Target: Acyl-coenzyme A thioesterase THEM4

Target sequence: MKSLQDTYAPHTRCFGCGPSNEKGLRIKSFPEGDGCIAEFRPEPHHEAFPGVLNGGIIGALLDCHSNWTACWALMRASGADKPPVTVTADFHVFLKRPTPLDTVLKIRGKVLEQKQDRCVIESTIEANDKITATCTGTFIAVKEGHPAYHRW

Starting binder sequence: SNSSEEMLQEWMTEYLEMMIEAAQRVLRLLQNGDNTEETQKKFKLLARIFDGFKGMYPFLKPFFTEENIALYYELESLVNQAKREYARLQ

Co-folded model of the target and the binder:
């Protein structure tokens, strides 16, 4: 099964999730129920405090995964054969516990609120069966004429 | 938390417990004789992380609770045990 990014945006170079960015994080998001899941293995150079994943990296993971959760949900609701391009209007990250550098992280996104052209997404990072960070963000489908309209 | 100091001390407790759990996992592998490349990588990462943290400890200690201090020495003991077991397997 291919990730949403590999399926719909294989040529993008987003730092967080662009499949074609060899220096990016390249997260892969997959449908899970009404939301999405990804896994991410931190690398040694992602460190902040010794053994702790950098908060900015956490932000990139949650922003990109939430965005794909949103555009996936909008695609499903519209019945389209590909997701609309969505852009982040806002996202708010809470760093609840240290996120360890030495284990695979599970990243989950779910829809809290959905309208025709936008979603509010809640997402989490889980390590060793504990949620270490959360995010709530608003993601908006762009319309024809917007510079990002053809980004996927 | 009720105060910024308490929040930082709680964070440090979570951090030390996280590190202790990681050290216990590595130590268990080594005590069972596991000397695979994967286990060696886990050990080397644990040792490097602890060395970094140990260098910070003199500057952090004035802000530690008694529990934080006890956890630090528990962590140090586990890492030292892991180092000995790793050396034994080489």
């Amino acid at each position: 099964m291919k990730s949403l990014q590999d399926t719909y945006a294989p040529h993008t170079r987003c730092f967080g999730c662009g499949p074609s960015n060899e220096k990016g994080l390249r997260i892969k998001s997959f449908p899970e129920g009404d939301g999405c899941i990804a896994e991410f293995r931190p690398e040694p150079h992602h460190e902040a405090f010794p053994g702790v994943l950098n908060g900015g990296i956490i932000g990139a993971l949650l922003d990109c995964h939430s965005n794909w959760t949103a555009c996936w949900a909008l695609m499903r609701a519209s019945g389209a054969d590909k997701p609309p391009v969505t852009v982040t209007a806002d996202f708010h990250v809470f760093l609840k516990r240290p996120t360890p550098l030495d284990t695979v992280l599970k990243i989950r996104g779910k829809v809290l609120e959905q309208k025709q052209d936008r979603c509010v997404i809640e997402s989490t990072i889980e390590a060793n069966d504990k949620i270490t960070a959360t995010c709530t963000g608003t993601f908006i489908a762009v319309k024809e004429g917007h510079p990002a309209y053809h980004r996927w | 938390s009720n105060s910024s100091e308490e929040m930082l001390q709680e964070w440090m407790t979570e951090y030390l417990e996280m590190m202790i759990e990681a050290a216990q996992r590595v130590l268990r592998l080594l005590q069972n004789g596991d000397n695979t490349e994967e286990t060696q990588k886990k050990f080397k990462l644990l040792a490097r992380i602890f060395d970094g943290f140990k260098g910070m400890y003199p500057f952090l200690k004035p802000f530690f609770t008694e529990e934080n201090i006890a956890l630090y020495y528990e962590l140090e003991s586990l890492v030292n045990q892991a180092k000995r077991e790793y050396a034994r397997l080489q």

Every structure and binding effect here is a computed estimate, and none has been measured.

## Candidate 1

Weaker or stronger: the binder with Leu60Thr?

Prediction: Weaker. Leu60, on the binder's second helix, grazes the target's Phe49, while the shorter, more polar threonine makes no lasting contact. Even this marginal hydrophobic contact may be useful. The starting design remains the running best.

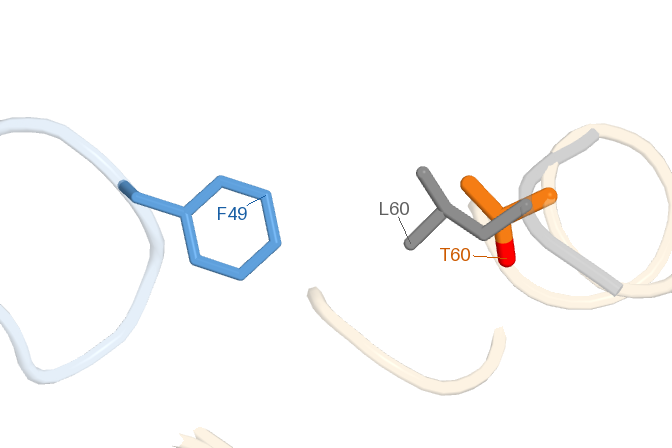
Leu60Thr beside the target's Phe49, with the old side chain gray, the new one orange and target residues blue. Dashes in these pictures mark polar contacts in a single prediction; the text follows the consensus of the predictions, so the two can differ.

## Candidate 2

What does Ile49Glu do to the binder's affinity for the target?

Prediction: Lowers it. Either side chain at this second-helix position rests against the target's Pro50 and Gly51. That patch offers no positive charge, so glutamate probably pays for shedding water and gets little back. Ile49 stays.

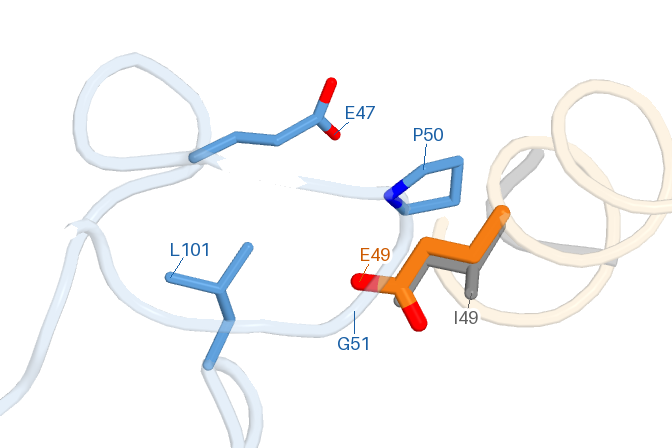
Ile49Glu with the target's Glu47, Pro50, Gly51 and Leu101.

## Candidate 3

Would you expect Glu14Asp with Gly52Ser to loosen this binder's hold on the target?

Prediction: No, the pair tightens it. On the first helix, Asp14 still lies against the target's Arg97 and Pro98 but lacks glutamate's salt bridge to Arg97. On the second, Ser52 packs against the target's Pro50, which glycine only brushed. That fuller contact may help, though neither mutation is tested alone. Both enter the running best.

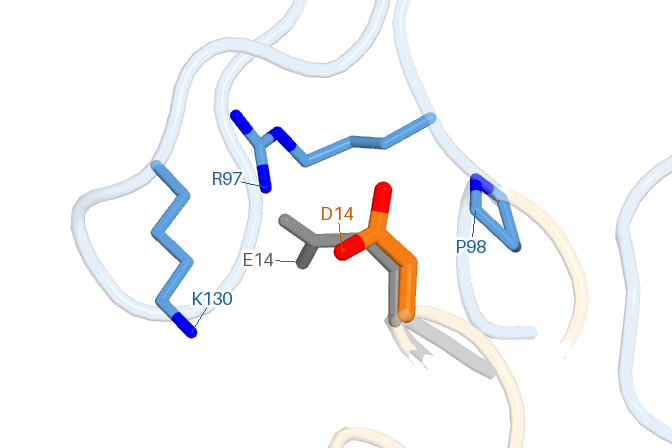
Glu14Asp with the target's Arg97, Pro98 and Lys130.

## Candidate 4

Does Arg28Asn make this binder stickier to the target?

Prediction: No, about equally sticky. Neither arginine nor asparagine at binder position 28 keeps any contact with the target, which probably explains the indifference. The running best retains Arg28.

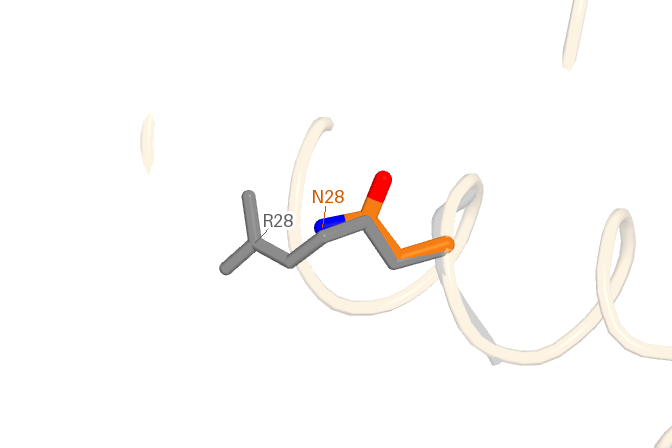
Arg28Asn, with no target residue near enough to draw.

## Candidate 5

Do Arg48Gly, Phe53Leu and Leu60Glu together push the binder's affinity up or down?

Prediction: Down, sharply. In the running best, Arg48 forms a salt bridge with the target's Glu47, while Phe53 leans on the target's Phe49 and Leu60 skims it. The variant cannot be placed reliably, so its contacts are unknown. Losing a charge pair, removing an aromatic ring and putting an acid near Phe49 could each hurt, and glycine may destabilize the second helix. None is kept.

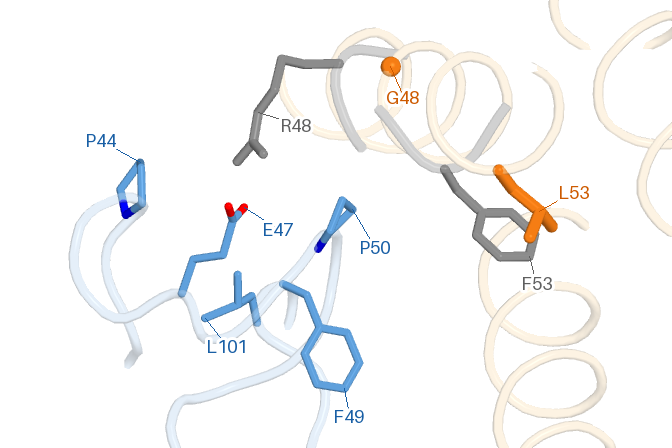
Arg48Gly and Phe53Leu with the target's Pro44, Glu47, Phe49, Pro50 and Leu101.

## Candidate 6

What is the expected affinity change for the Tyr15Leu and Phe53Ala variant?

Prediction: A large decrease. The binder's Tyr15 sits against the target's Phe49 and Val52 and hydrogen-bonds to the backbone of Pro50. Phe53 meets the same Phe49 from the other helix. With these rings gone, no dependable binding arrangement emerges, plausibly because leucine and alanine cover less surface and neither side chain can hydrogen-bond. Both mutations are dropped.

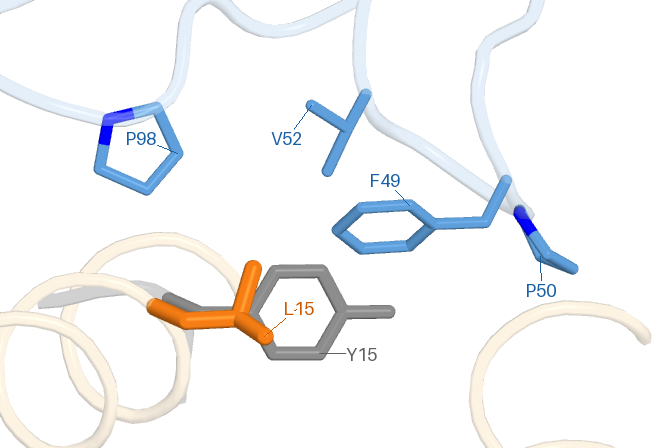
Tyr15Leu with the target's Phe49, Pro50, Val52 and Pro98.

## Candidate 7

Weaker or stronger: the binder with Phe53Tyr?

Prediction: Much weaker. Tyrosine adds only a hydroxyl, and its ring meets the target's Phe49 just as phenylalanine's does. The contacts do not explain so large a loss. The running best is unchanged.

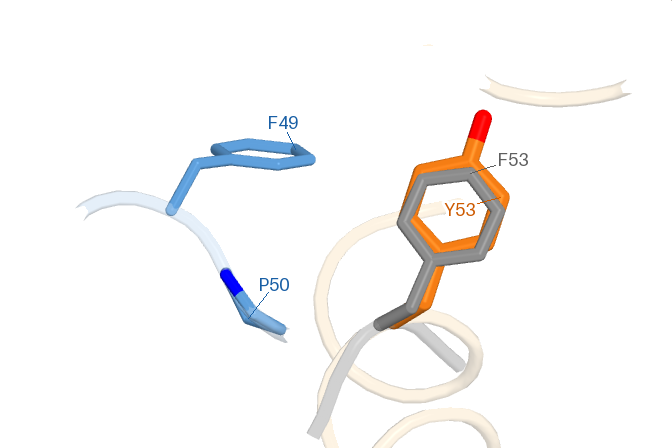
Phe53Tyr with the target's Phe49 and Pro50.

## Candidate 8

What do Arg25Glu, Arg48Lys and Ile49Gln together do to the binder's affinity?

Prediction: They lower it. Glu25, on the first helix, loses arginine's salt bridge to the target's Asp102, as expected of a like charge. Lys48 remains positive yet fails to hold the target's Glu47. Gln49 still touches the target's Pro50 and Gly51, but is more polar than isoleucine. Any of these could contribute, and none is carried forward.

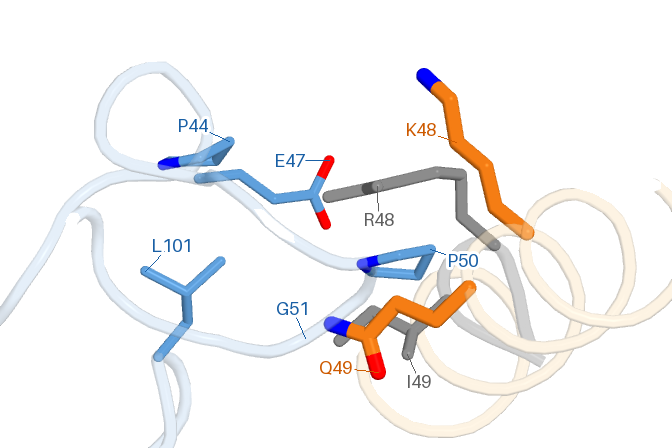
Ile49Gln and Arg48Lys with the target's Pro44, Glu47, Pro50, Gly51 and Leu101.

## Candidate 9

Would you expect Trp11Tyr with Tyr15Phe to loosen this binder's hold?

Prediction: Yes, it loosens greatly. Trp11, on the first helix, spans the target's Phe49, Val52 and Pro98, and tyrosine offers a smaller ring. Phe15 lacks the hydroxyl for a hydrogen bond to the target's Pro50 backbone. The modelled placement becomes too uncertain to show new contacts, but simply staying aromatic at both positions seems insufficient. The pair is set aside.

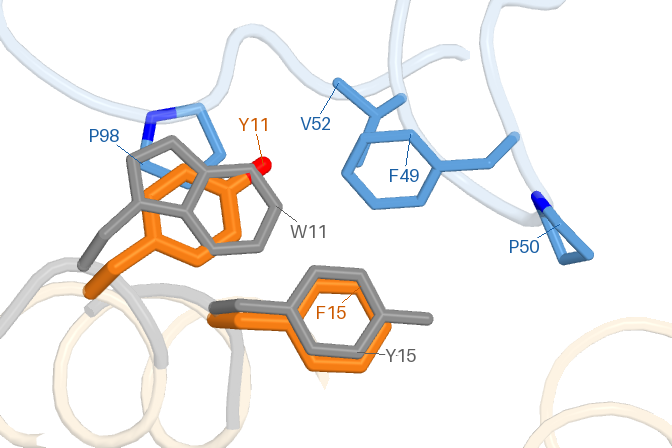
Tyr15Phe and Trp11Tyr with the target's Phe49, Pro50, Val52 and Pro98.

## Candidate 10

Do Glu5Leu, Leu16His and Phe53Tyr together make this binder stickier?

Prediction: Yes, stickier. First-helix positions 5 and 16 have no stable target contact before or after, and the ring at 53 stays against the target's Phe49. Since Phe53Tyr alone fares badly, its companions apparently matter, perhaps by altering how the helices sit together. The contacts do not reveal how. All three join the running best.

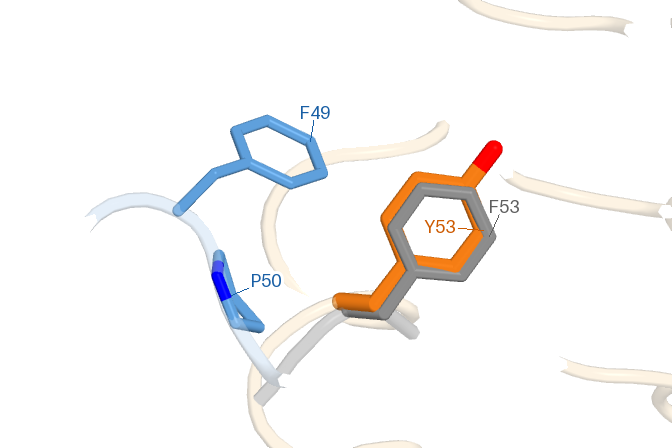
Phe53Tyr with the target's Phe49 and Pro50.

## Candidate 11

Does Met19Arg push the binder's affinity up or down?

Prediction: Up. Met19, on the first helix, does not engage the target, whereas arginine forms a salt bridge with the target's Asp102. Meanwhile the binder's Arg25 gives up its own bridge to Asp102, and Met18 leaves the target's Pro98. The net gain suggests that position 19 is a better place from which to reach this acid. Arg19 becomes part of the running best.

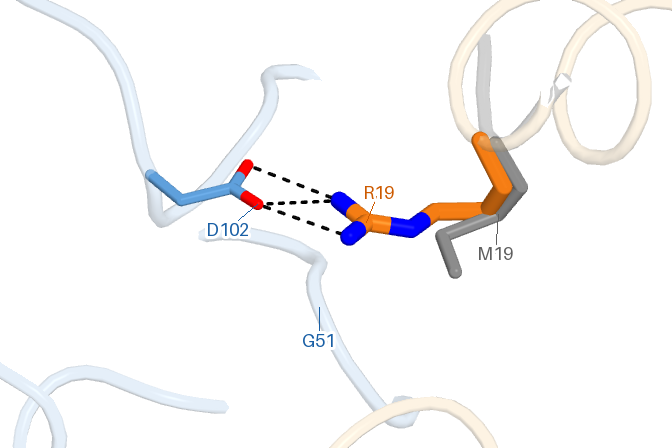
Met19Arg with the target's Gly51 and Asp102.

## Candidate 12

What is the expected affinity change for the Asp14Glu and Glu21Tyr variant?

Prediction: None to speak of. The longer Glu14 regains the salt bridge to the target's Arg97. Farther along the first helix, Tyr21 trades glutamate's bridge to the target's Lys130 for packing against Asn128. These effects may cancel, or each may be small. Asp14 and Glu21 stay.

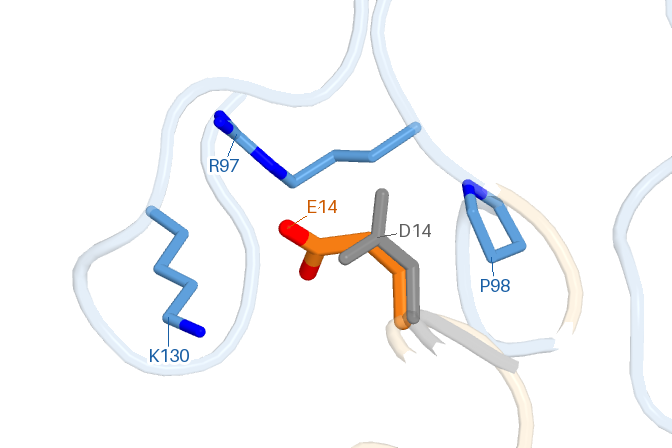
Asp14Glu with the target's Arg97, Pro98 and Lys130.

## Candidate 13

Weaker or stronger: the binder with Arg25Ala?

Prediction: Neither. With Arg19 now pairing with the target's Asp102, Arg25 merely brushes the target's Asn128. Alanine loses that touch, and the binder's Glu21 settles against Asn128 instead. Arg25 appears dispensable here, but with nothing gained, the running best stands.

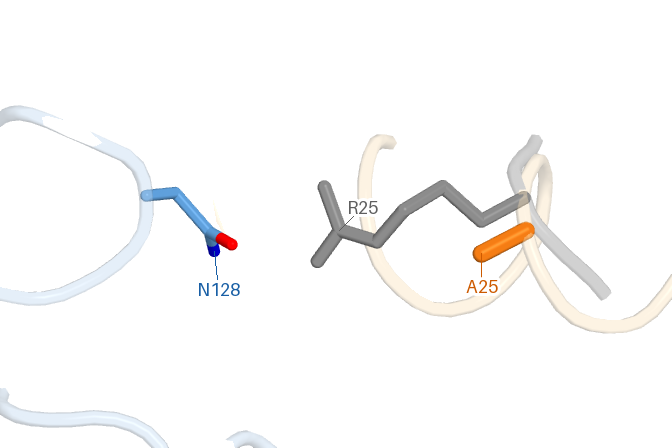
Arg25Ala beside the target's Asn128.

## Candidate 14

What do Glu21Asp, Tyr53Phe and Leu60Val together do to the binder's affinity?

Prediction: They lower it. Asp21 loses the salt bridge to the target's Lys130. Phe53 keeps the target's Phe49 but not Pro50, which Tyr53 also contacts in the running best. Val60 falls short of Phe49, where Leu60 now packs, and the binder's Leu45 parts from the target's Asp102. Each new side chain is smaller, so lost reach is a plausible shared cause. None is adopted.

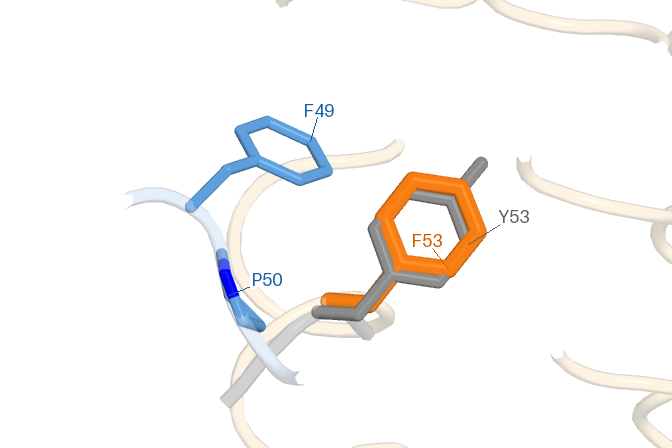
Tyr53Phe with the target's Phe49 and Pro50.

## Candidate 15

Would you expect Trp11Leu to loosen this binder's hold?

Prediction: Yes, it loosens. Leucine retains contact with the target's Pro98 but loses Phe49 and Val52. As the only mutation, it suggests that tryptophan's broad ring system matters beyond being hydrophobic. Trp11 stays.

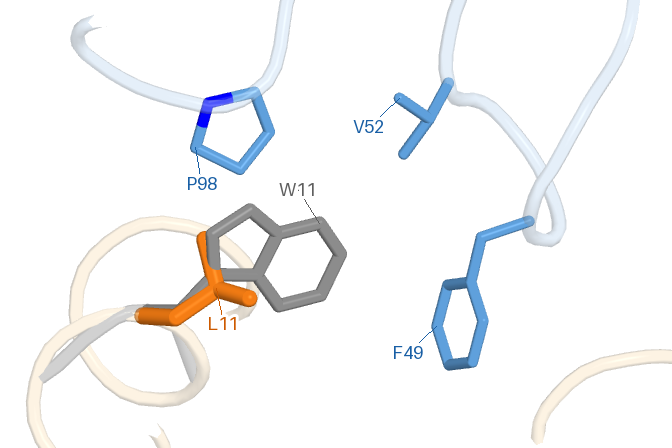
Trp11Leu with the target's Phe49, Val52 and Pro98.

## Candidate 16

Do Arg19Met, Ile49Thr and Ser52Ala together make this binder stickier?

Prediction: No, less sticky. Met19 cannot form a salt bridge with the target's Asp102, so Arg25 resumes that role and Met18 returns to the target's Pro98. Thr49 keeps the target's Pro50 but loses Gly51, while Ala52 meets Pro50 as serine does. Undoing Met19Arg probably contributes, though the second-helix mutations may too. The running best is unchanged.

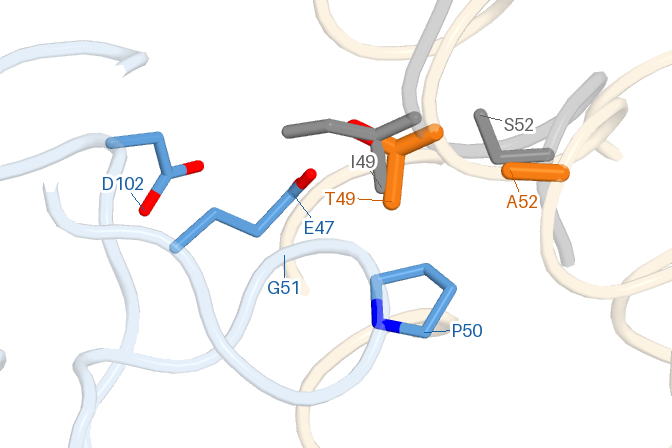
Ile49Thr and Ser52Ala with the target's Glu47, Pro50, Gly51 and Asp102.

## Candidate 17

Do Arg19Lys, Ile49Thr and Tyr53Val together push the binder's affinity up or down?

Prediction: Down, by a wide margin. Lys19 misses the target's Asp102 and only grazes Gly51; again Arg25 takes over Asp102 and Met18 regains the target's Pro98. Thr49 keeps isoleucine's contacts with the target's Pro50 and Gly51. Val53 holds Pro50 but loses the target's Phe49, as does Leu60. Uncovering Phe49 may explain much of the drop, though no mutation is isolated. None is kept.

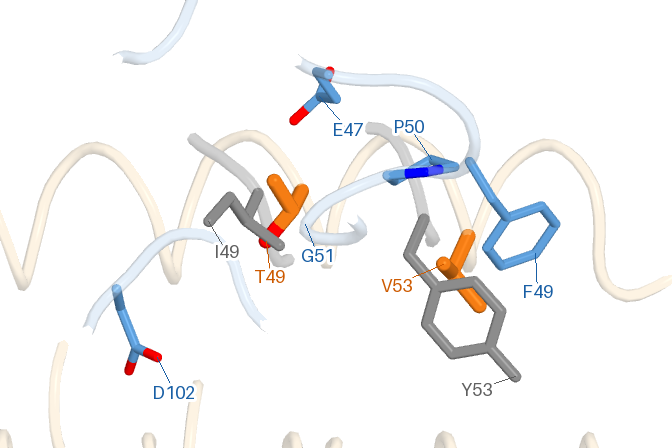
Ile49Thr and Tyr53Val with the target's Glu47, Phe49, Pro50, Gly51 and Asp102.

## The overall best

Candidate 11 is the best design, carrying Glu5Leu, Glu14Asp, Leu16His, Met19Arg, Gly52Ser and Phe53Tyr. It is predicted to bind far more strongly than the starting design, with a confidently modelled interface.

Final binder sequence: SNSSLEMLQEWMTDYHEMRIEAAQRVLRLLQNGDNTEETQKKFKLLARIFDSYKGMYPFLKPFFTEENIALYYELESLVNQAKREYARLQ

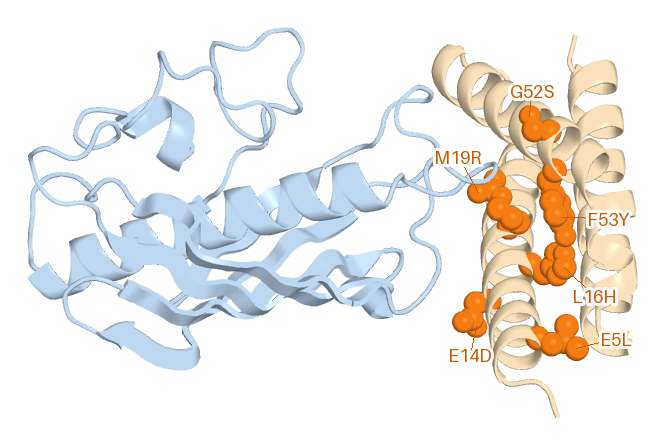
The whole final complex, with the target pale blue, the binder pale orange and side chains that differ from the start as orange spheres.

## What this target wants

The predictions favor large hydrophobic side chains around the target's loop from Phe49 to Val52. The binder's first helix supplies Trp11, which also reaches the target's Pro98, and Tyr15, which hydrogen-bonds to the Pro50 backbone. The second supplies Ile49, Met56, Leu60 and an aromatic ring at 53, with a small Ser52 against Pro50. Tyrosine at 53 is favored only in the company of Leu5 and His16.

Around that core, the predictions favor complementary charges: binder Arg19 with target Asp102, Arg48 with Glu47, and Glu21 with Lys130. Support is clearest for Arg19, as the others change only in combinations. The binder's Asp14, Met18 and Leu45 add packing against the target's Arg97 and Pro98, Pro100, and Asp102, respectively. Binder position 28 appears tolerant, as does 25 once Arg19 is present.

The predictions argue against shrinking Trp11 or Leu60 and against placing an acid at binder position 49. Evidence from combined mutations also cautions against replacing Tyr15, removing the ring at 53, or substituting lysine for arginine at 19 or 48, where it keeps the charge but loses the modelled salt bridge.